Biochemist: A tryptophan sits in a loop of this cold shock domain-containing protein from Pseudomonas, at the site where an antibody Fv is modelled.

The target sequence: MKVATGTVKSYDWIRGDWLIELDEGTEEVFINRKDWRCTALSVGKQLRFQMVHRPKGIYALPVRVHHRGGLGSE

The starting Fv: VH: QVQLQESGPGLVKPSETLSLTCTVSGFSLGDYILSWIRQPPGKGLEWIGYIHDDGDTFFHSPLKSRVTISVDTSKNQFSLKLSSVTAADTAVYYCAKAQRDDRRRGRSSGGFSYWGQGTLVTVSS VL: DIQMTQSPSSLSASVGDRVTITCRASENIYKYLAWYQQKQGKAPKLLLYAADKLEDGVPSRFSGSGSGTDYTLTISSLQPEDFATYFCQHQGPGSLTFGQGTKLEIK

Predicted starting complex, target first:
Amino acid sequence: MKVATGTVKSYDWIRGDWLIELDEGTEEVFINRKDWRCTALSVGKQLRFQMVHRPKGIYALPVRVHHRGGLGSE
Amino acid sequence: QVQLQESGPGLVKPSETLSLTCTVSGFSLGDYILSWIRQPPGKGLEWIGYIHDDGDTFFHSPLKSRVTISVDTSKNQFSLKLSSVTAADTAVYYCAKAQRDDRRRGRSSGGFSYWGQGTLVTVSS
Amino acid sequence: DIQMTQSPSSLSASVGDRVTITCRASENIYKYLAWYQQKQGKAPKLLLYAADKLEDGVPSRFSGSGSGTDYTLTISSLQPEDFATYFCQHQGPGSLTFGQGTKLEIK
Repeated sequence: MKVATGTVKSYDWIRGDWLIELDEGTEEVFINRKDWRCTALSVGKQLRFQMVHRPKGIYALPVRVHHRGGLGSE
Repeated sequence: QVQLQESGPGLVKPSETLSLTCTVSGFSLGDYILSWIRQPPGKGLEWIGYIHDDGDTFFHSPLKSRVTISVDTSKNQFSLKLSSVTAADTAVYYCAKAQRDDRRRGRSSGGFSYWGQGTLVTVSS
Repeated sequence: DIQMTQSPSSLSASVGDRVTITCRASENIYKYLAWYQQKQGKAPKLLLYAADKLEDGVPSRFSGSGSGTDYTLTISSLQPEDFATYFCQHQGPGSLTFGQGTKLEIK
């Protein structure tokens, strides 16, 4: 998964998505609020995220946090 | 062409449930919002709730505990139920639709371009 | 929910006048605002969205401006068909609040 950073630029209330302005790159990147339940979103917020491709475009996801493996090496 | 038509009983008794259906013809796939909006006689507009095409729903906070909205895409129907009605719920009820036009990618923030004609619901004994 | 306050509640004007109606939000709404016209006995008609963008088919005498909490609708040269009630509406995440309306009457 590719990690990127960017700033929330706008909200598209009909699509139900936020638009991200990438720090590096020109791709349109979207946020669906369902993917960011624990984060308050607003115009101007700086985010760090992973990018995924979906039918409606490229979406930002929160960076995954690994839980410590309790099961060891098998 | 998108067309909307509200239907349901014009008279509802206090404490009962107000139930309306909006038939949406000319329905297109893609990003849209459907909303119920009401207007008491001689007064302003009040949004009730809206639903996105992905099923997410949002409600006006004072009404939230009494409102259910839903979409049945197989029947092109958008429904409202408002429980425990009082005389304060007497209003013209509108359904309205906002549709994202893919040809206007830079115009992502549209408005309610499509409205039904409205239906008066009176809450009376 | 965000509150939207319109002023004035009503006004009288003559054909040819320049008319300005204001709408104030309870917090910054980042231009997520629409304007509607409603003639008596009819459903509202969308005029503007995103504070200043004109809906297709709406005459260019209608214009919008504003940012932050303060927004205006302007009719540059009032026509006989413009006598109606006007509403602003916030169009944000989880909020579609209308202003209370401004009735525009013929003088």

Structural biologist: That is W13, flanked by D12 and I14. Antibody residues take the prefix H: or L:, numbered sequentially along each chain, while target residues have none. Every structure and outcome here is computed, and nothing is measured. The reference is the best design so far.

Biochemist: Compare the reference with a variant carrying L to F at position L:96. Which is predicted to bind more tightly?

Structural biologist: The reference. L:L96, in CDR-L3, rests against W13, and with phenylalanine the complex cannot be placed reliably. Perhaps the larger, rigid ring crowds the tryptophan.

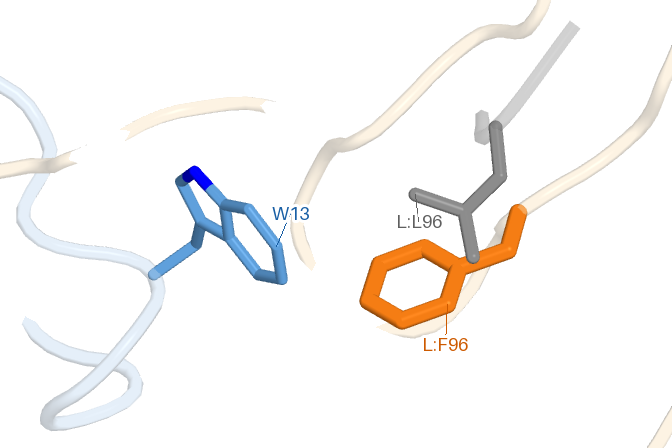
L to F at position L:96 beside W13, with the old side chain gray, the new one orange and the target blue. Each close-up shows one of several predicted models, with close polar atoms joined by dashes; only those that persist from model to model count as bonds in the text.

Biochemist: Does L to R at position L:96 improve predicted binding?

Structural biologist: No, it declines, again without a trustworthy pose. Arginine brings length and charge to a hydrophobic contact. Both results suggest that leucine's size and shape suit W13.

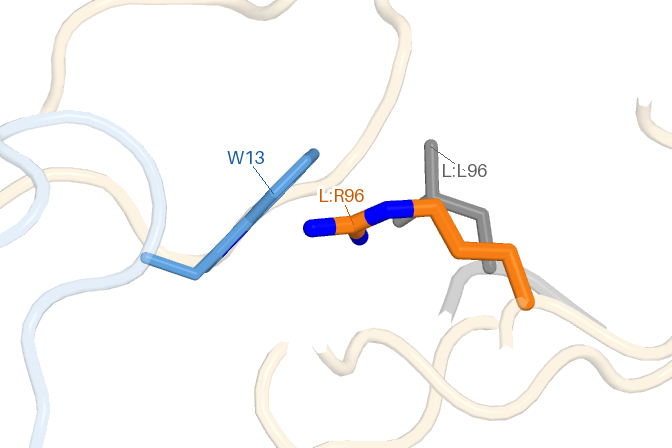
L to R at position L:96 near W13, with the variant overlaid on the earlier pose.

Biochemist: Take R to Y at position H:100, G to R at position H:110 and F to R at position H:112 together. Do they weaken or strengthen binding?

Structural biologist: They weaken it in the prediction. In the reference's CDR-H3, H:R100 forms a salt bridge with D12, the H:G110 backbone hydrogen-bonds to W13, and H:F112 lies against W13. The variant's pose is uncertain. Arginines around the tryptophan could be disruptive, but no single substitution can be blamed.

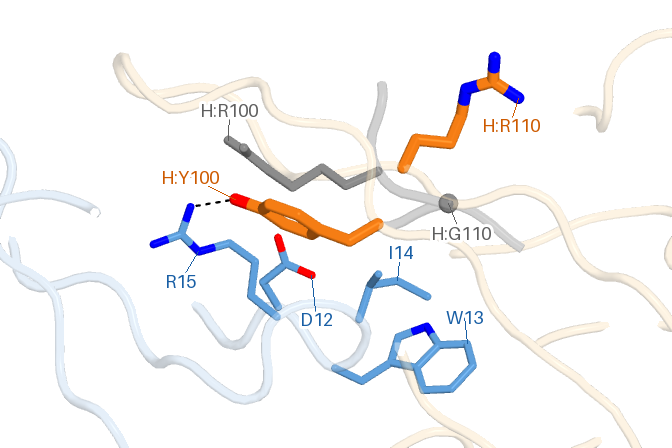
R to Y at position H:100 and G to R at position H:110, with D12, W13, I14 and R15.

Biochemist: Should I expect D to G at position H:54 to boost binding?

Structural biologist: No, expect a decline. H:D54, in CDR-H2, pairs with K34 on a target helix. Glycine removes the charge and may loosen the loop, though the variant has no dependable pose to confirm either explanation.

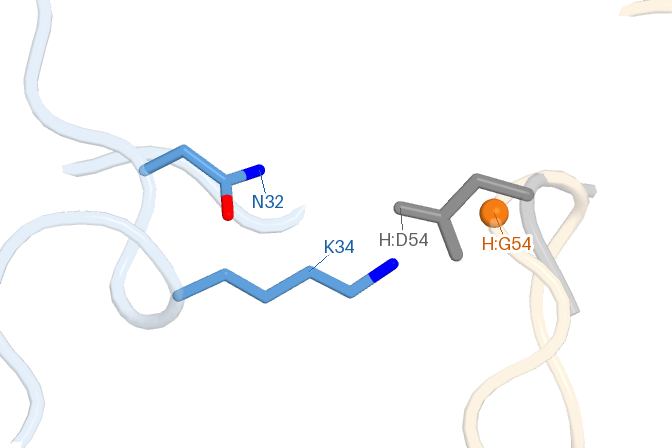
D to G at position H:54 near N32 and K34, with the variant overlaid on the earlier pose.

Biochemist: Next door, D to S at position H:53. Does the variant or the reference come out ahead?

Structural biologist: The variant is predicted to bind more tightly and becomes the reference. H:D53 has a salt bridge with K56, whereas serine makes no lasting contact. The H:D54 bridge to K34 and the H:I33 contact with I14 also go, as does an unfavorable approach of H:R100 to R15. Less repulsion might help, but the contacts do not clearly explain the gain.

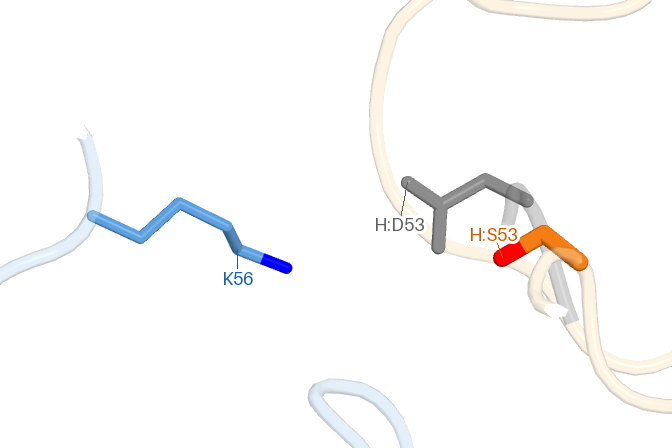
D to S at position H:53, shown with K56.

Biochemist: Is binding improved by I to V at position H:33?

Structural biologist: No, predicted binding is on a par. Both side chains reach W13 from CDR-H1, so the extra carbon of isoleucine seems dispensable. H:D56 gains a salt bridge with R33, without evident benefit. The reference keeps isoleucine.

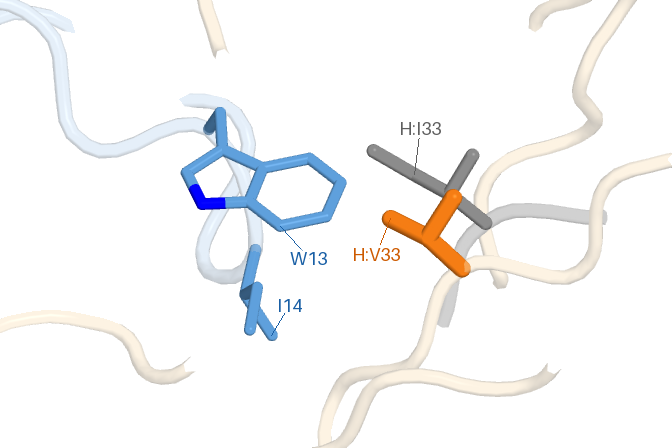
I to V at position H:33, beside W13 and I14.

Biochemist: Does S to P at position H:108 strengthen or weaken binding?

Structural biologist: It is predicted to weaken it. Neither residue holds a consistent contact with the target, and H:I33 even regains I14, so the contacts offer no explanation. Proline may restrict the shape of CDR-H3.

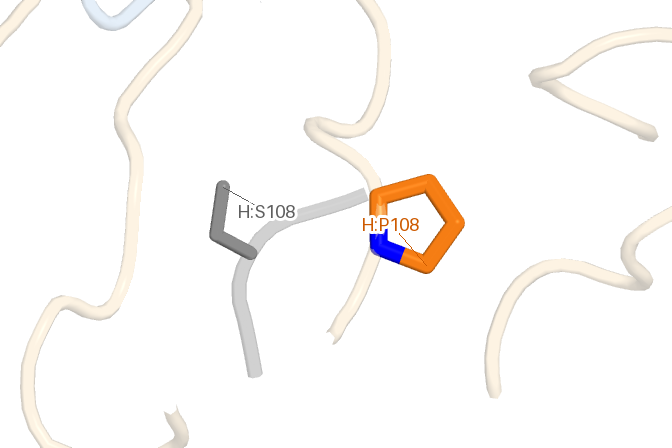
S to P at position H:108, with the old binder overlaid on the new pose and no target residue close enough to draw.

Biochemist: Should I expect a boost from R to Y at position H:100, R to K at position H:107 and G to Y at position L:94?

Structural biologist: Yes, a large one is predicted, and all three enter the reference. H:Y100 trades the D12 salt bridge for packing along D12, I14 and R15. L:Y94 lies against W18 and hydrogen-bonds to the L41 backbone, where glycine had no stable contact. H:K107 only grazes Y11 and D12, little change from the uninvolved arginine.

Elsewhere, H:D54 and H:D56 engage R33 and H:I33 recovers I14, while H:D31 lets go of I14 and K56. Tyrosines plausibly help by covering more surface, but the credit belongs to the set. H:Y100 also appears in the earlier, weaker combination, so its surroundings seem to matter.

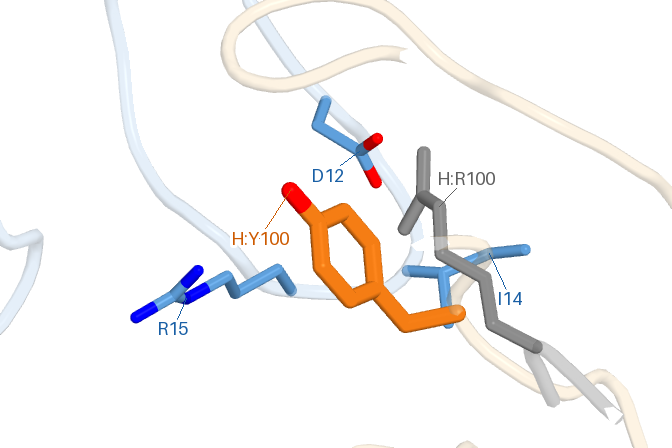
R to Y at position H:100 with D12, I14 and R15, the old binder overlaid on the new pose.

Biochemist: Now Y to F at position H:32, G to T at position H:106 and K to Y at position H:107. Which binds more tightly, variant or reference?

Structural biologist: The reference, by a wide predicted margin. H:32 skims I14 either way. H:T106 loses glycine's faint contact with S10, Y11 and D12, and H:Y107 meets the target's L19 instead of Y11 and D12. H:D31 regains K56, but the L:Y94 hydrogen bond and the H:D56 packing against R33 disappear. Added bulk in CDR-H3 may shift the whole fit, though the substitutions cannot be separated.

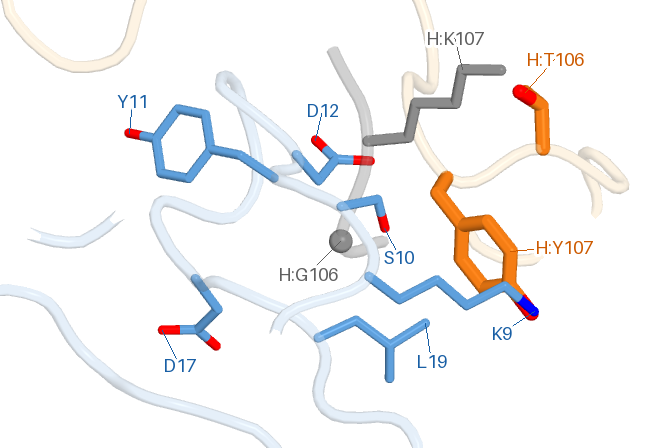
K to Y at position H:107 and G to T at position H:106, with target residues including S10, Y11, D12 and L19.

Biochemist: Does Y to W at position L:30 improve binding?

Structural biologist: No, the predictions are about level. Either ring in CDR-L1 leans on V43, so the larger one apparently adds nothing useful. Tyrosine stays.

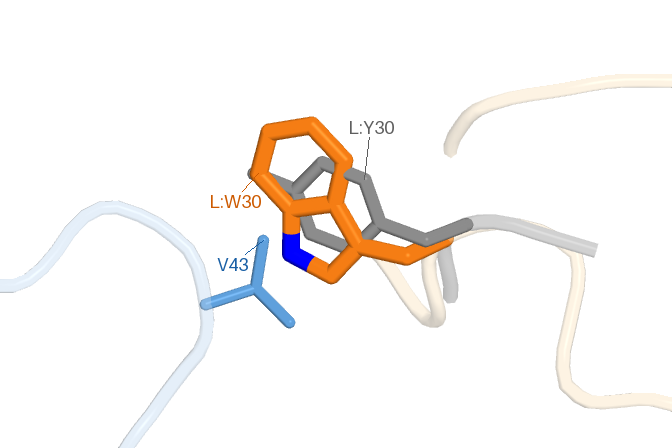
Y to W at position L:30, beside V43.

Biochemist: Do D to N at position H:56, G to A at position H:106 and S to T at position H:109 weaken or strengthen binding?

Structural biologist: They weaken predicted binding sharply. H:D56 forms salt bridges with R33, K34 and R37, while neutral asparagine merely brushes R33 and K34. H:A106 loses glycine's light contacts. New hydrogen bonds, from H:T109 to D12 and from the L:P93 backbone to R33, do not compensate. The lost charge is a likely cause, but it is not tested alone.

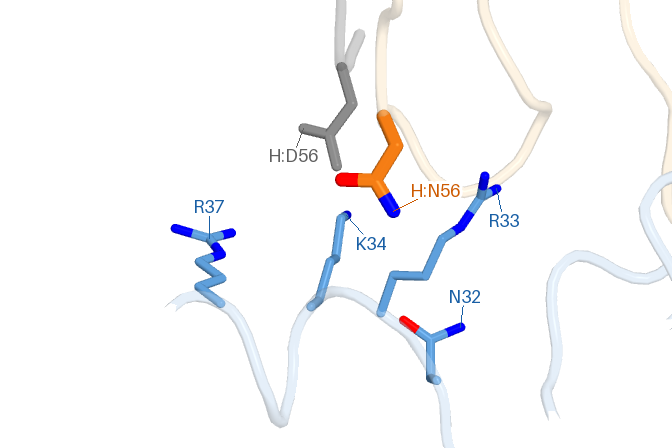
D to N at position H:56, with N32, R33, K34 and R37.

Biochemist: Should I expect A to M at position H:98 to boost binding?

Structural biologist: No, expect a steep decline. Alanine fits against both W13 and I14, and methionine keeps only W13. H:Y50 and H:H52 gain contacts with W13, but H:I33 loses I14, H:D31 loses R15, and H:D54 no longer packs against K34. I infer that the longer side chain displaces the target loop from a snug fit.

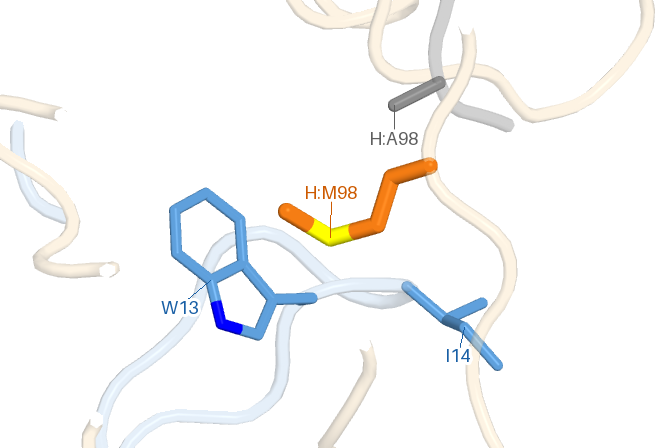
A to M at position H:98, beside W13 and I14.

Biochemist: How does a variant with Y to H at position H:32, G to S at position H:111 and P to T at position L:93 compare with the reference?

Structural biologist: The reference is predicted to bind far more tightly, and the variant's placement is unreliable. H:Y32 and H:G111 sit at the fringe of the W13 and I14 loop, while L:P93 nestles against Y11 and W18. Proline stacks well with aromatic rings, so its loss may matter, although the other substitutions could contribute.

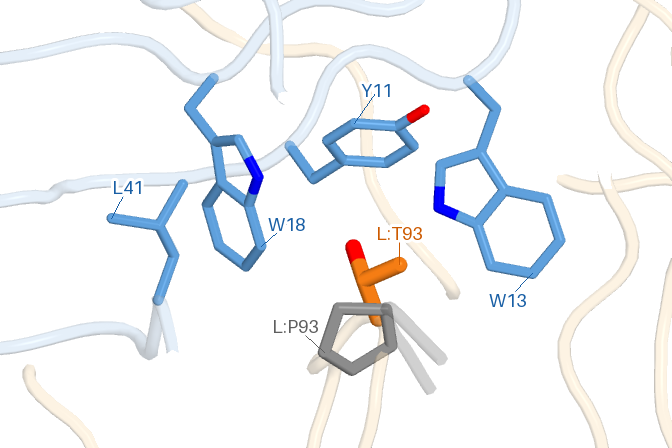
P to T at position L:93, with Y11, W13, W18 and L41.

Biochemist: Does Y to P at position L:94 improve binding?

Structural biologist: No, predicted binding falls a long way. Proline keeps neither the W18 packing nor the hydrogen bond to L41. H:D54 loses its bridge to R33 and H:D56 its bridge to R37, while H:D31 regains K56. This single substitution supports a role for the tyrosine, though proline may also distort CDR-L3.

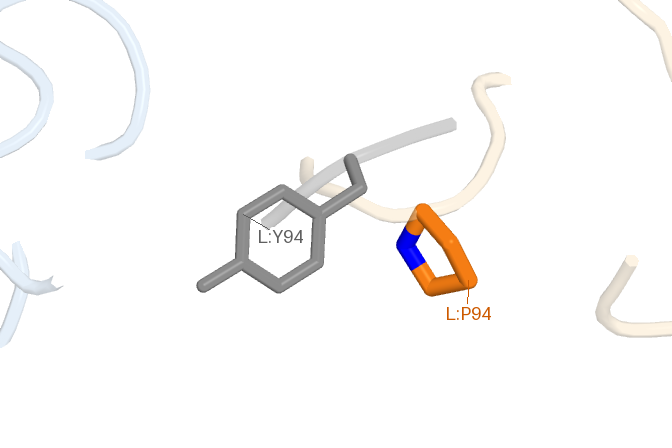
Y to P at position L:94, with the old binder overlaid on the new pose and no target residue close enough to draw.

Biochemist: Do Y to L at position H:50, Y to R at position H:100 and P to L at position L:93 strengthen or weaken binding?

Structural biologist: They greatly weaken it in the prediction, leaving no credible pose. H:Y50 only brushes W13, but H:Y100 covers D12, I14 and R15, and L:P93 meets Y11 and W18. Arginine could restore repulsion with R15, and leucine lacks proline's rigidity. Their separate effects are unknown.

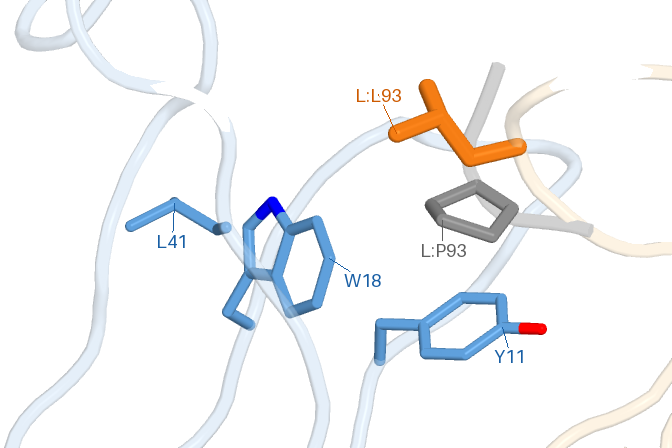
P to L at position L:93 with Y11, W18 and L41, the variant overlaid on the earlier pose.

Biochemist: Which design is best overall?

Structural biologist: The one carrying H:S53, H:Y100, H:K107 and L:Y94. It is predicted to bind far better than the starting Fv, with moderate confidence in the modelled interface.

Its sequence: VH: QVQLQESGPGLVKPSETLSLTCTVSGFSLGDYILSWIRQPPGKGLEWIGYIHSDGDTFFHSPLKSRVTISVDTSKNQFSLKLSSVTAADTAVYYCAKAQYDDRRRGKSSGGFSYWGQGTLVTVSS VL: DIQMTQSPSSLSASVGDRVTITCRASENIYKYLAWYQQKQGKAPKLLLYAADKLEDGVPSRFSGSGSGTDYTLTISSLQPEDFATYFCQHQGPYSLTFGQGTKLEIK

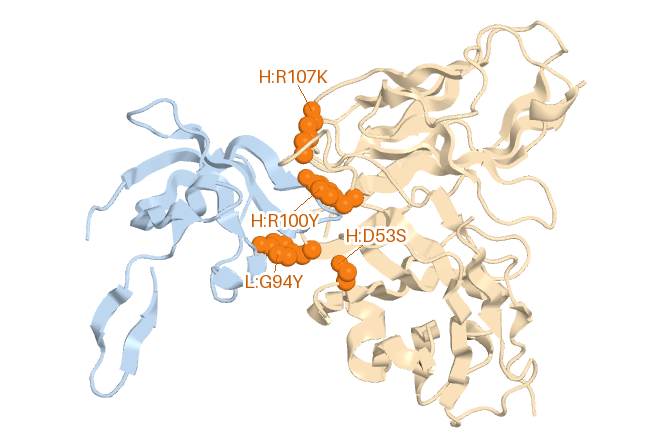
The final complex, with the target pale blue, the binder pale orange and side chains that differ from the start as orange spheres.

Biochemist: So what does this target want from a binder?

Structural biologist: The predictions favor a close, largely hydrophobic enclosure for W13, built from H:I33, H:F112, L:Q91, the H:G110 backbone, a small H:A98 and leucine at L:96. Around it they favor rings: H:Y100 along D12 to R15, L:Y32 and L:P93 at Y11, and L:Y94 at W18 and the L41 backbone. The basic patch of R33, K34 and R37 suits aspartates at H:54 and H:56, whereas a salt bridge to K56 appears unnecessary.

Valine at H:33 and tryptophan at L:30 are tolerated without gain. The predictions disfavor extra bulk at H:98, phenylalanine or arginine at L:96, glycine at H:54, and proline at H:108 or L:94. Replacing H:D56, H:G106 or L:P93 also looks risky, though that evidence comes only from combined substitutions.